Editing a nanobody against a bacterial PF07103 family protein

The target is a bacterial PF07103 family protein, possibly a single domain of it: MNHFERIVDRYGGWKLWDRLDFVEFDFQHLGGPLPLLKGLGRTFGKYGSVRVFPKKFVAEFLEYPVPGKKIVFQNGKVGIFNSDDDPNTFKIRNYRESFLGLRKYRRWSSLDASYFFGYAVTQYLSVPFILREYTVREVELADGGLHIDAKFPQYLHTHCEKQSYRFDKEGLLVRNDYTADIVGPWAKGAHFTTLFQEIDGLPIPTKRNVFVRLGGFATPIPVLSAILKPLKVHFR

The starting nanobody, numbered sequentially along its chain, is: DVQLQESGGGLVQAGGSLRLSCAASGSIDKFTYMGWWRQAPGKEREFVARIKSGGNTYLADSVKGRFTISIDSAENTLALQMNRLKPEDTAVYYCFARYVKRYWGQGTQVTVSS

Predicted structure:
Amino acid sequence: MNHFERIVDRYGGWKLWDRLDFVEFDFQHLGGPLPLLKGLGRTFGKYGSVRVFPKKFVAEFLEYPVPGKKIVFQNGKVGIFNSDDDPNTFKIRNYRESFLGLRKYRRWSSLDASYFFGYAVTQYLSVPFILREYTVREVELADGGLHIDAKFPQYLHTHCEKQSYRFDKEGLLVRNDYTADIVGPWAKGAHFTTLFQEIDGLPIPTKRNVFVRLGGFATPIPVLSAILKPLKVHFR
Amino acid sequence: DVQLQESGGGLVQAGGSLRLSCAASGSIDKFTYMGWWRQAPGKEREFVARIKSGGNTYLADSVKGRFTISIDSAENTLALQMNRLKPEDTAVYYCFARYVKRYWGQGTQVTVSS
């Protein structure tokens, strides 16, 4: 069994992934310079929860922006629905285009925030499983971990095309490097995951910290912090 | 499917109190959050309060300080304690719970007389 397959096994294996429907969590804390500059408070967890369908690239921000509503992200599309609606109809457009030009410097609407965090959480919860398809290079690390370089297709909405992932010797994700393209080409981040909680065989990090990155070096300059309490893992 | 059944509604004098209960056909511990909505005659259904798994609560501004939402795990019920009731609180009150699907109760009438 190669190293990547051992990492997948640490996350419950392909059998878990085949059955995985959604992960639901509470945004207990969202802070740091980026949320502040974009005008975000405790918006995603105030009234409800966030439900992520990683295999479908869908995220639902429940009871958001207000009770009785939800905002749904579906791989590039974003829409506001009544909480009881099945999200089967979207305004047909590429929401990423909302960040072109000078608009990337504005404060974020609820839809802007849901696009950004929607693609982020859907991809985060699909790792390591989707990396089987998108890995372009693997490097064994001296500490027993694995470094993965990935290249994502343009149709898959994520931070940027080329990203990297570092897994520790136990197979847990500890670092994801990217550029947050919708924020700007300078928005290079080193994203750290810690304090994993295992639910039904799926390890989920409860703490996420993003720092400004210079090349491969993670500076101590913060960008974003989040505390996410997993509420439920649901299988088909 | 999960069934939700409200009880505890009725007629009460302004300034009085009522306690609504919502019973679930299965364990309420599986819900990620539960809550109460109300609908007054001729108006849209409106949010009243919700409680998340783990105890975090939120109440609408119109009822803050007067209403309290809680879960009794031993009785497997969601409760809404309504104090200092006003005629404006007159409505059908619906229990709401979130699991895989969204679940609603049938509603219980609360009438607050002047």
């Amino acid at each position: 069994m190669n190293h990547f397959e051992r990492i997948v096994d640490r996350y419950g294996g392909w059998k878990l992934w085949d059955r995985l429907d959604f992960v639901e969590f509470d945004f207990q804390h969202l802070g740091g310079p980026l949320p502040l500059l974009k005008g975000l408070g405790r918006t995603f967890g105030k009234y409800g929860s966030v439900r992520v369908f990683p295999k479908k690239f869908v995220a639902e921000f429940l009871e958001y922006p207000v009770p009785g509503k939800k905002i749904v992200f579906q791989n590039g599309k974003v829409g506001i629905f009544n909480s009881d609606d099945d999200p089967n109809t979207f305004k047909i457009r590429n929401y990423r285009e909302s960040f072109l030009g000078l608009r990337k410097y504005r404060r974020w609407s609820s839809l802007d925030a849901s696009y950004f965090f929607g693609y982020a959480v859907t991809q985060y919860l699909s790792v390591p499983f989707i990396l089987r398809e998108y890995t372009v290079r693997e490097v064994e690390l001296a500490d027993g971990g694995l470094h993965i370089d990935a290249k994502f297709p343009q149709y898959l909405h994520t931070h940027c095309e080329k990203q990297s992932y570092r897994f520790d010797k136990e197979g847990l994700l500890v670092r994801n490097d990217y550029t947050a393209d919708i924020v700007g080409p300078w928005a290079k981040g080193a994203h750290f995951t810690t304090l994993f909680q295992e639910i039904d065989g799926l390890p989920i990090p409860t703490k996420r910290n993003v720092f400004v990155r210079l090349g491969g070096f993670a500076t101590p300059i913060p960008v974003l912090s989040a505390i996410l309490k997993p509420l439920k893992v649901h299988f088909r | 499917d999960v069934q939700l059944q409200e009880s505890g509604g009725g007629l009460v004098q302004a300034g009085g109190s009522l306690r609504l209960s919502c019973a679930a056909s299965g364990s309420i511990d599986k819900f990620t959050y539960m809550g109460w909505w109300r609908q007054a005659p001729g108006k849209e259904r409106e949010f009243v309060a919700r409680i998340k798994s783990g105890g975090n609560t939120y109440l609408a501004d119109s009822v803050k300080g007067r209403f309290t939402i809680s879960i009794d795990s031993a009785e497997n019920t969601l409760a809404l304690q309504m104090n200092r009731l006003k005629p404006e609180d007159t409505a059908v009150y619906y229990c709401f719970a979130r699991y895989v699907k969204r679940y609603w109760g049938q509603g219980t009438q609360v009438t607050v007389s002047s």

All structures and effects on binding here are computed predictions, not measurements.

The first step changes the nanobody's Lys52 to Phe in CDR2 and is predicted to stabilize the complex. The lysine formed a salt bridge with target Asp26 and hydrogen bonds to the backbone at Gly45 and Gly48. The ring gives these up but lies across target Asp26, Gly48, Ser49 and Leu231, while binder Asn56 now hydrogen-bonds to Asp26. Covering this patch apparently outweighs pairing its charge. This design becomes the current lead.

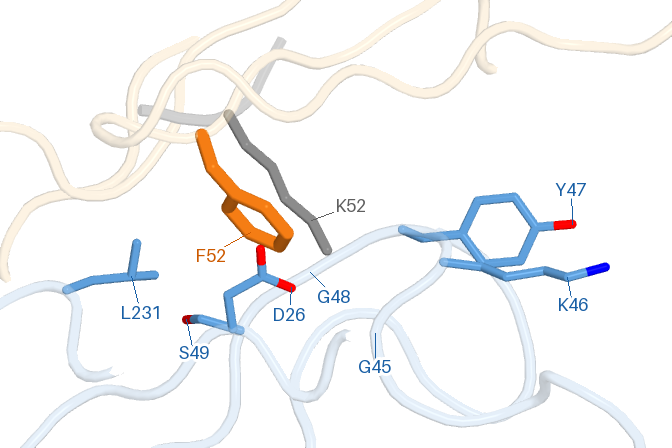
Lys52 to Phe, with the old side chain gray, the new one orange and target residues, including Asp26, Gly48, Ser49 and Leu231, blue. Throughout, dashed lines are the polar contacts of just the one model drawn; the discussion ignores those that don't recur across predictions.

Asp29 to Glu in CDR1, together with Arg98 to Lys in CDR3, scores level with the current lead, which stays. Binder residue 29 loses its backbone hydrogen bond to target Lys232. Lys98 drops the arginine's contacts with target Leu62, Glu63 and Ser83, yet still puts a positive charge near Arg51. The lost contacts seem dispensable.

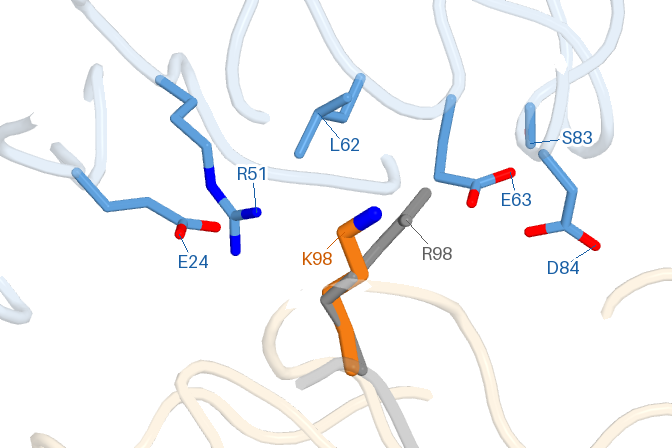
Arg98 to Lys, with target Arg51, Leu62, Glu63 and Ser83.

Tyr33 to Trp in CDR1 and Tyr58 to His in CDR2 are together expected to reduce affinity sharply, and are dropped. Tyr33 rested against target Gly48 and Ser49, and Tyr58 against target Lys46 and Tyr47. The variant cannot be placed reliably on the target. Tryptophan may be too bulky here, but either edit could be responsible.

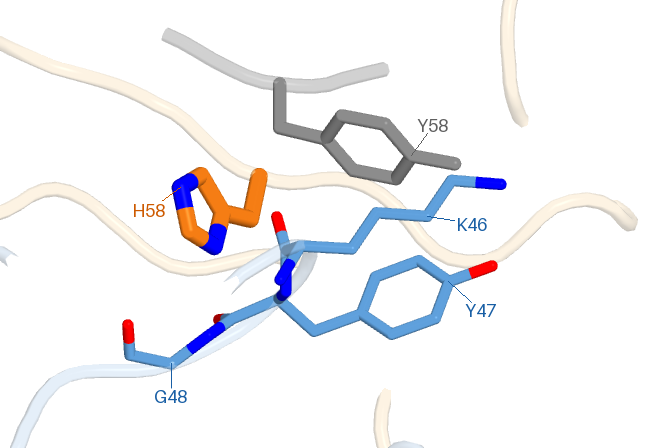
Tyr58 to His, with target Lys46, Tyr47 and Gly48.

Pairing Phe52 to Asn with Tyr58 to Gly leaves predicted binding about the same, so the current lead stands. Asn52 covers less surface but hydrogen-bonds to target Asp26 and still reaches Leu231. Gly58 only grazes target Lys46. Unless the edits offset each other, a small neutral residue can serve at 52 and the ring at 58 is optional.

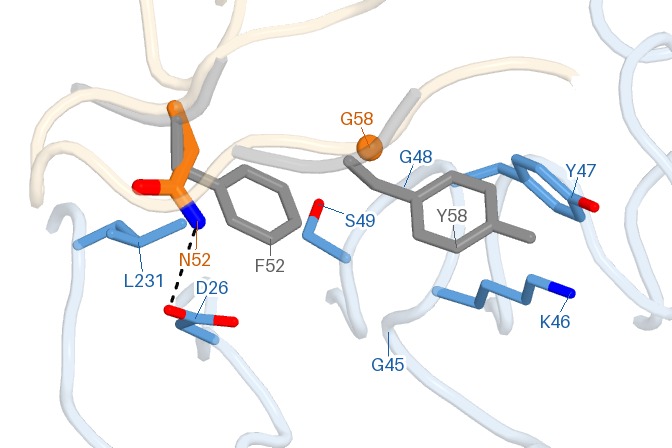
Phe52 to Asn and Tyr58 to Gly, with target Asp26, Lys46, Tyr47 and Leu231.

Phe52 to Arg with Gly54 to Tyr, both in CDR2, is predicted to destabilize the complex greatly and is not kept. Arg52 restores the original lysine's bonds to target Asp26, Gly45 and Gly48, but leaves Ser49 and Leu231, and binder Asn56 loses its bond to Asp26. Tyr54 leans on target Leu231, which glycine hardly reached. A long cation at 52 again looks unfavorable, though the added bulk at 54 may share the blame.

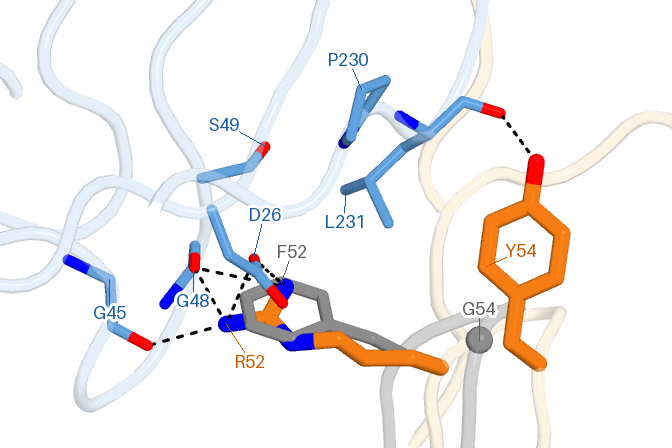
Phe52 to Arg and Gly54 to Tyr, with target Asp26, Gly45, Gly48 and Leu231.

Changing CDR3's Tyr99 to Asp is expected to leave affinity essentially unchanged, and is not adopted. The tyrosine only brushed target Arg51. Aspartate makes a backbone hydrogen bond to it and a salt bridge with target Lys232, while binder Asp29 loses its bond to that lysine. Gains and losses may simply cancel.

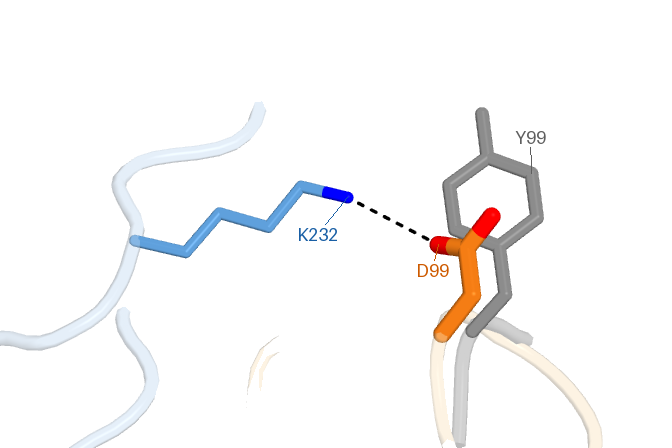
Tyr99 to Asp, with target Lys232.

Gly54 to Lys, alone, scores below the current lead and is discarded. The new side chain reaches target Leu231, but binder Asp29 loses its bond to target Lys232, and binder Arg98 and Arg102 lose salt bridges to target Glu63 and Asp84, respectively. A long side chain here may nudge the whole nanobody out of position.

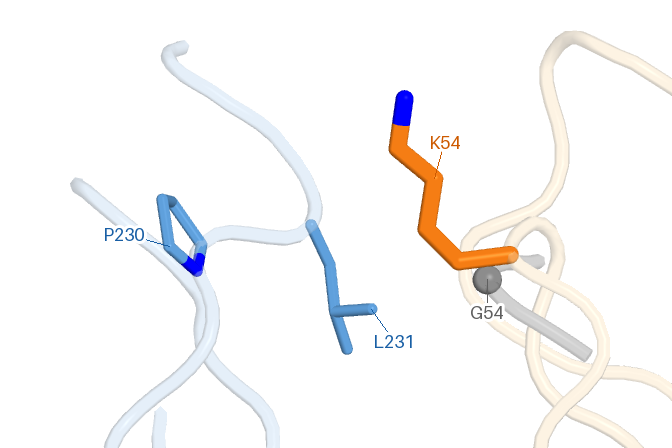
Gly54 to Lys, with target Pro230 and Leu231.

The next step, Asp29 to Trp with Gly54 to Trp, is predicted to diminish binding severely and is also discarded. Large rings replace a residue whose backbone bonded to target Lys232 and one that skimmed Leu231, and no dependable binding mode emerges. Crowding at 54 would fit the tyrosine and lysine results, although Trp29 could contribute.

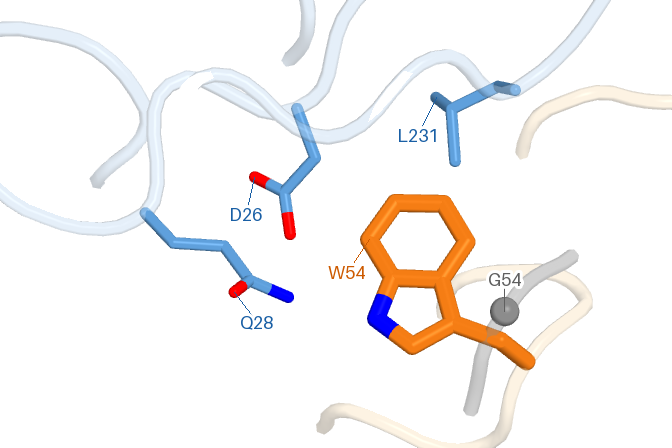
Gly54 to Trp, with target Asp26, Gln28 and Leu231.

Phe52 to Arg, now with Lys101 to Ser in CDR3, scores far below the current lead, which remains. The complex is too uncertain for contacts to be read. Lys101 had only a marginal contact with target Asp84, so suspicion falls on losing the ring over target Gly48, Ser49 and Leu231, though the arginine is never tested alone.

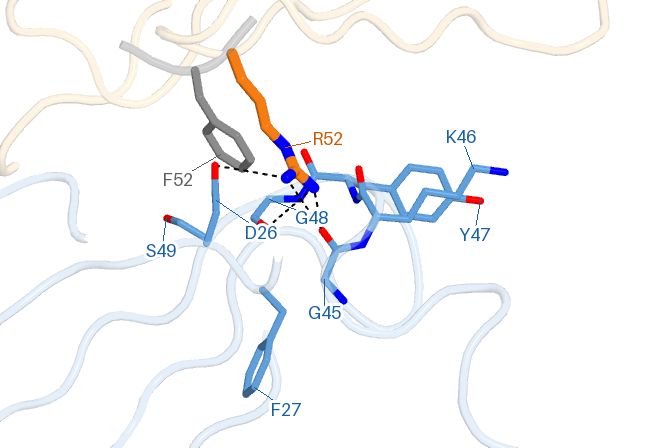
Phe52 to Arg, with target Asp26, Gly48 and Ser49.

Within CDR2, Ser53 to Gly plus Tyr58 to Asn is expected to reduce affinity greatly and is set aside. Ser53 scarcely met target Leu231, while Tyr58 lay along target Lys46 and Tyr47, and the variant has no reliable placement. Glycine at 53 might loosen the loop. Losing the ring is an incomplete explanation, since Gly58 was tolerated.

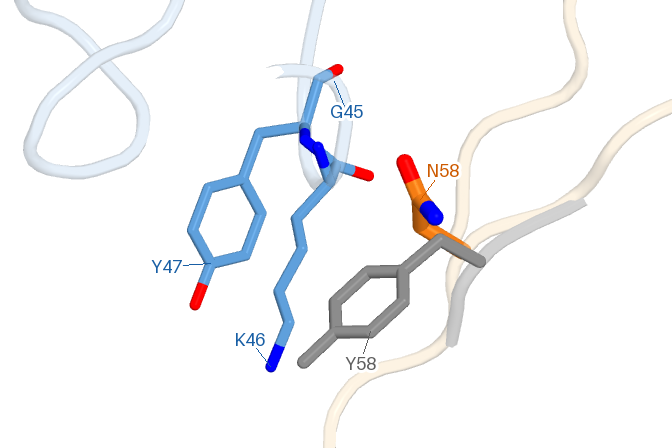
Tyr58 to Asn, overlaid on the earlier design's pose, with target Gly45, Lys46 and Tyr47.

Gly54 to Asn combined with Arg98 to Gln is predicted to boost binding strongly, and becomes the current lead. Unlike glycine, Asn54 hydrogen-bonds to target Asp26 and sits firmly against Leu231. Gln98 stays on target Leu62 and gives up the bonds to Glu63 and Ser83, but no longer holds a positive charge beside Arg51, as both arginine and lysine did. A compact donor and relief of repulsion are both plausible gains, and their shares cannot be separated.

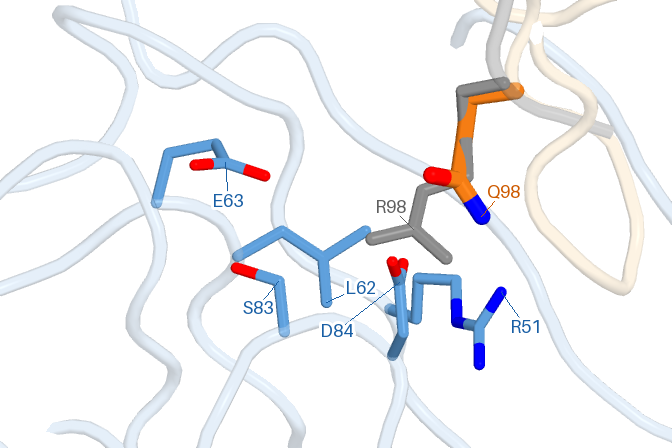
Arg98 to Gln, with target Arg51, Leu62, Glu63 and Ser83.

Asp29 to Ser with Tyr58 to Gly scores on a par with the current lead and is not carried forward. Ser29 keeps the bond to target Lys232, which needs only the binder's backbone. Gly58 again surrenders the ring's contact with target Lys46 and Tyr47, while a new salt bridge from binder Asp61 to Lys46 may compensate.

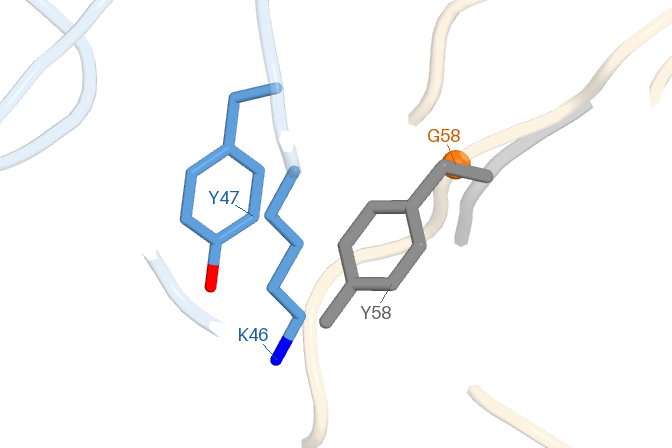
Tyr58 to Gly, with target Lys46 and Tyr47.

Making Tyr58 to Asp alongside Arg102 to Lys in CDR3 is predicted to destabilize the complex badly, so the current lead holds. Tyr58 lay against target Lys46 and Tyr47, and Arg102 formed a salt bridge with target Glu63. Lysine keeps the charge but lacks arginine's broad hydrogen-bonding group. With no trustworthy model of this complex, the cause remains open.

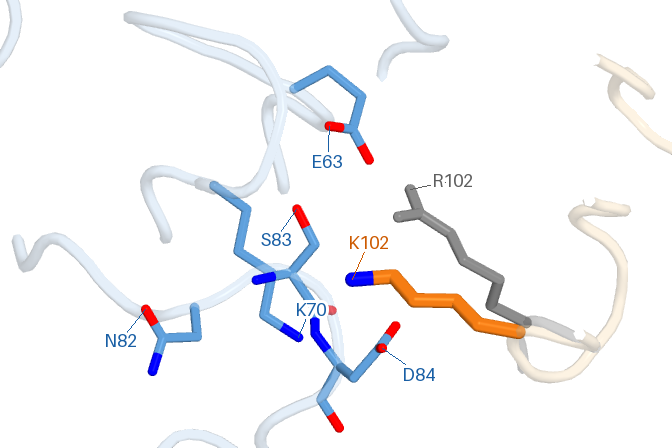
Arg102 to Lys, overlaid on the earlier design's pose, with target Glu63, Ser83 and Asp84.

Ile28 to Val and Tyr33 to Leu, both in CDR1, are together expected to enhance affinity, giving a new current lead. Neither residue at 28 has a lasting target contact. Leu33 only grazes target Ser49, where tyrosine covered both Gly48 and Ser49. Binder Gln98 leaves target Leu62 and hydrogen-bonds to Glu24 and Ser49, while binder Trp37 slips off target Gly68. The smaller residue at 33 may make room for the glutamine, though Val28 could act indirectly.

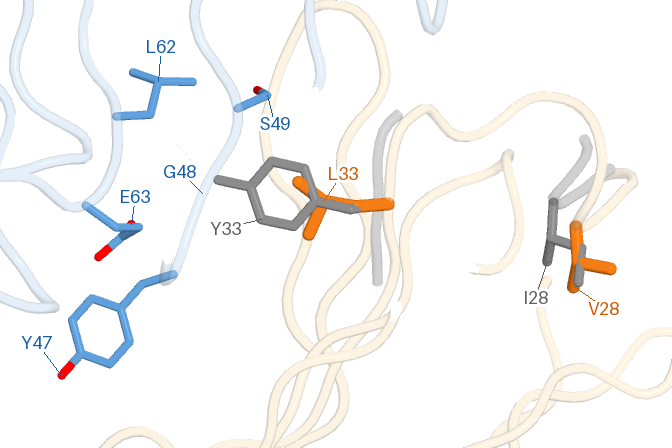
Tyr33 to Leu and Ile28 to Val, with target Gly48, Ser49 and Leu62.

Tyr99 to Pro is predicted to diminish binding steeply and is rejected. Proline keeps a backbone bond to target Arg51 and adds one to Lys232, but loses the tyrosine's contact with His234. Despite some new contacts elsewhere, binder Gln98 loses its bonds to target Glu24 and Ser49, and binder Asp29 its bond to Lys232. Since aspartate was tolerated in an earlier lead, proline's rigid backbone seems a likelier cause than the missing aromatic ring.

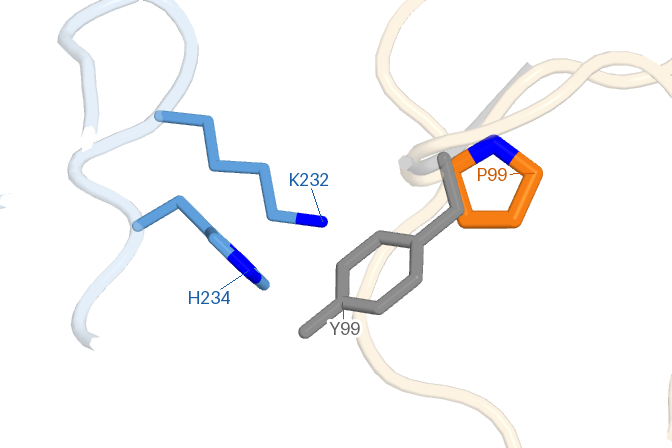
Tyr99 to Pro, with target Lys232 and His234.

The best design overall carries Ile28 to Val, Tyr33 to Leu, Lys52 to Phe, Gly54 to Asn and Arg98 to Gln. It scores far above the start, with a confidently predicted interface: DVQLQESGGGLVQAGGSLRLSCAASGSVDKFTLMGWWRQAPGKEREFVARIFSNGNTYLADSVKGRFTISIDSAENTLALQMNRLKPEDTAVYYCFAQYVKRYWGQGTQVTVSS

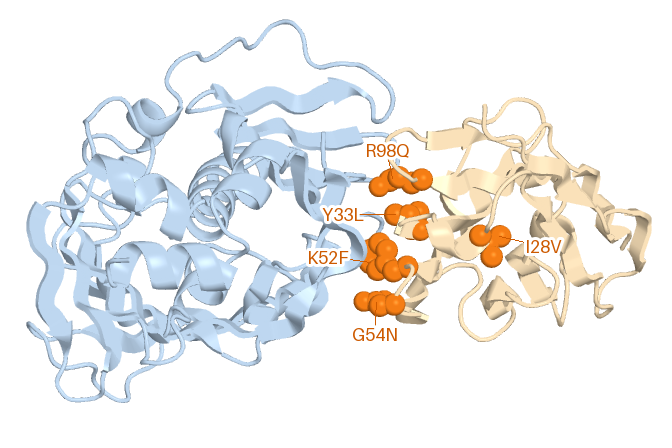
The whole final complex, with the target pale blue, the binder pale orange and side chains that differ from the start as orange spheres.

Against this target, the predictions favor neutral side chains around its Asp26, Ser49 and Leu231. Binder position 52 suits phenylalanine, with asparagine a possible substitute, and asparagines at 54 and 56 hydrogen-bond to Asp26. Near target Arg51, they favor an uncharged polar residue at binder 98, such as a glutamine reaching target Glu24 and Ser49, accompanied by leucine at 33 and valine at 28.

The rest of the modelled interface rests on binder Thr32 at target Glu24, binder Trp37 and Phe47 on target Pro67, binder Arg50 and Tyr58 at target Lys46 and Tyr47, and binder Arg102 pairing with target Glu63 and Asp84. The binder's backbone bonds to target Arg51 through positions 99 and 100, and to Lys232 through 29.

The predictions argue against long cations at binder 52, long or bulky residues at 54 and proline at 99, and probably against positive charge at 98. Trp33, Trp29, Gly53, Ser101, Lys102, and histidine, asparagine or aspartate at 58 also warrant caution, though each appears only as part of a poorly scoring pair.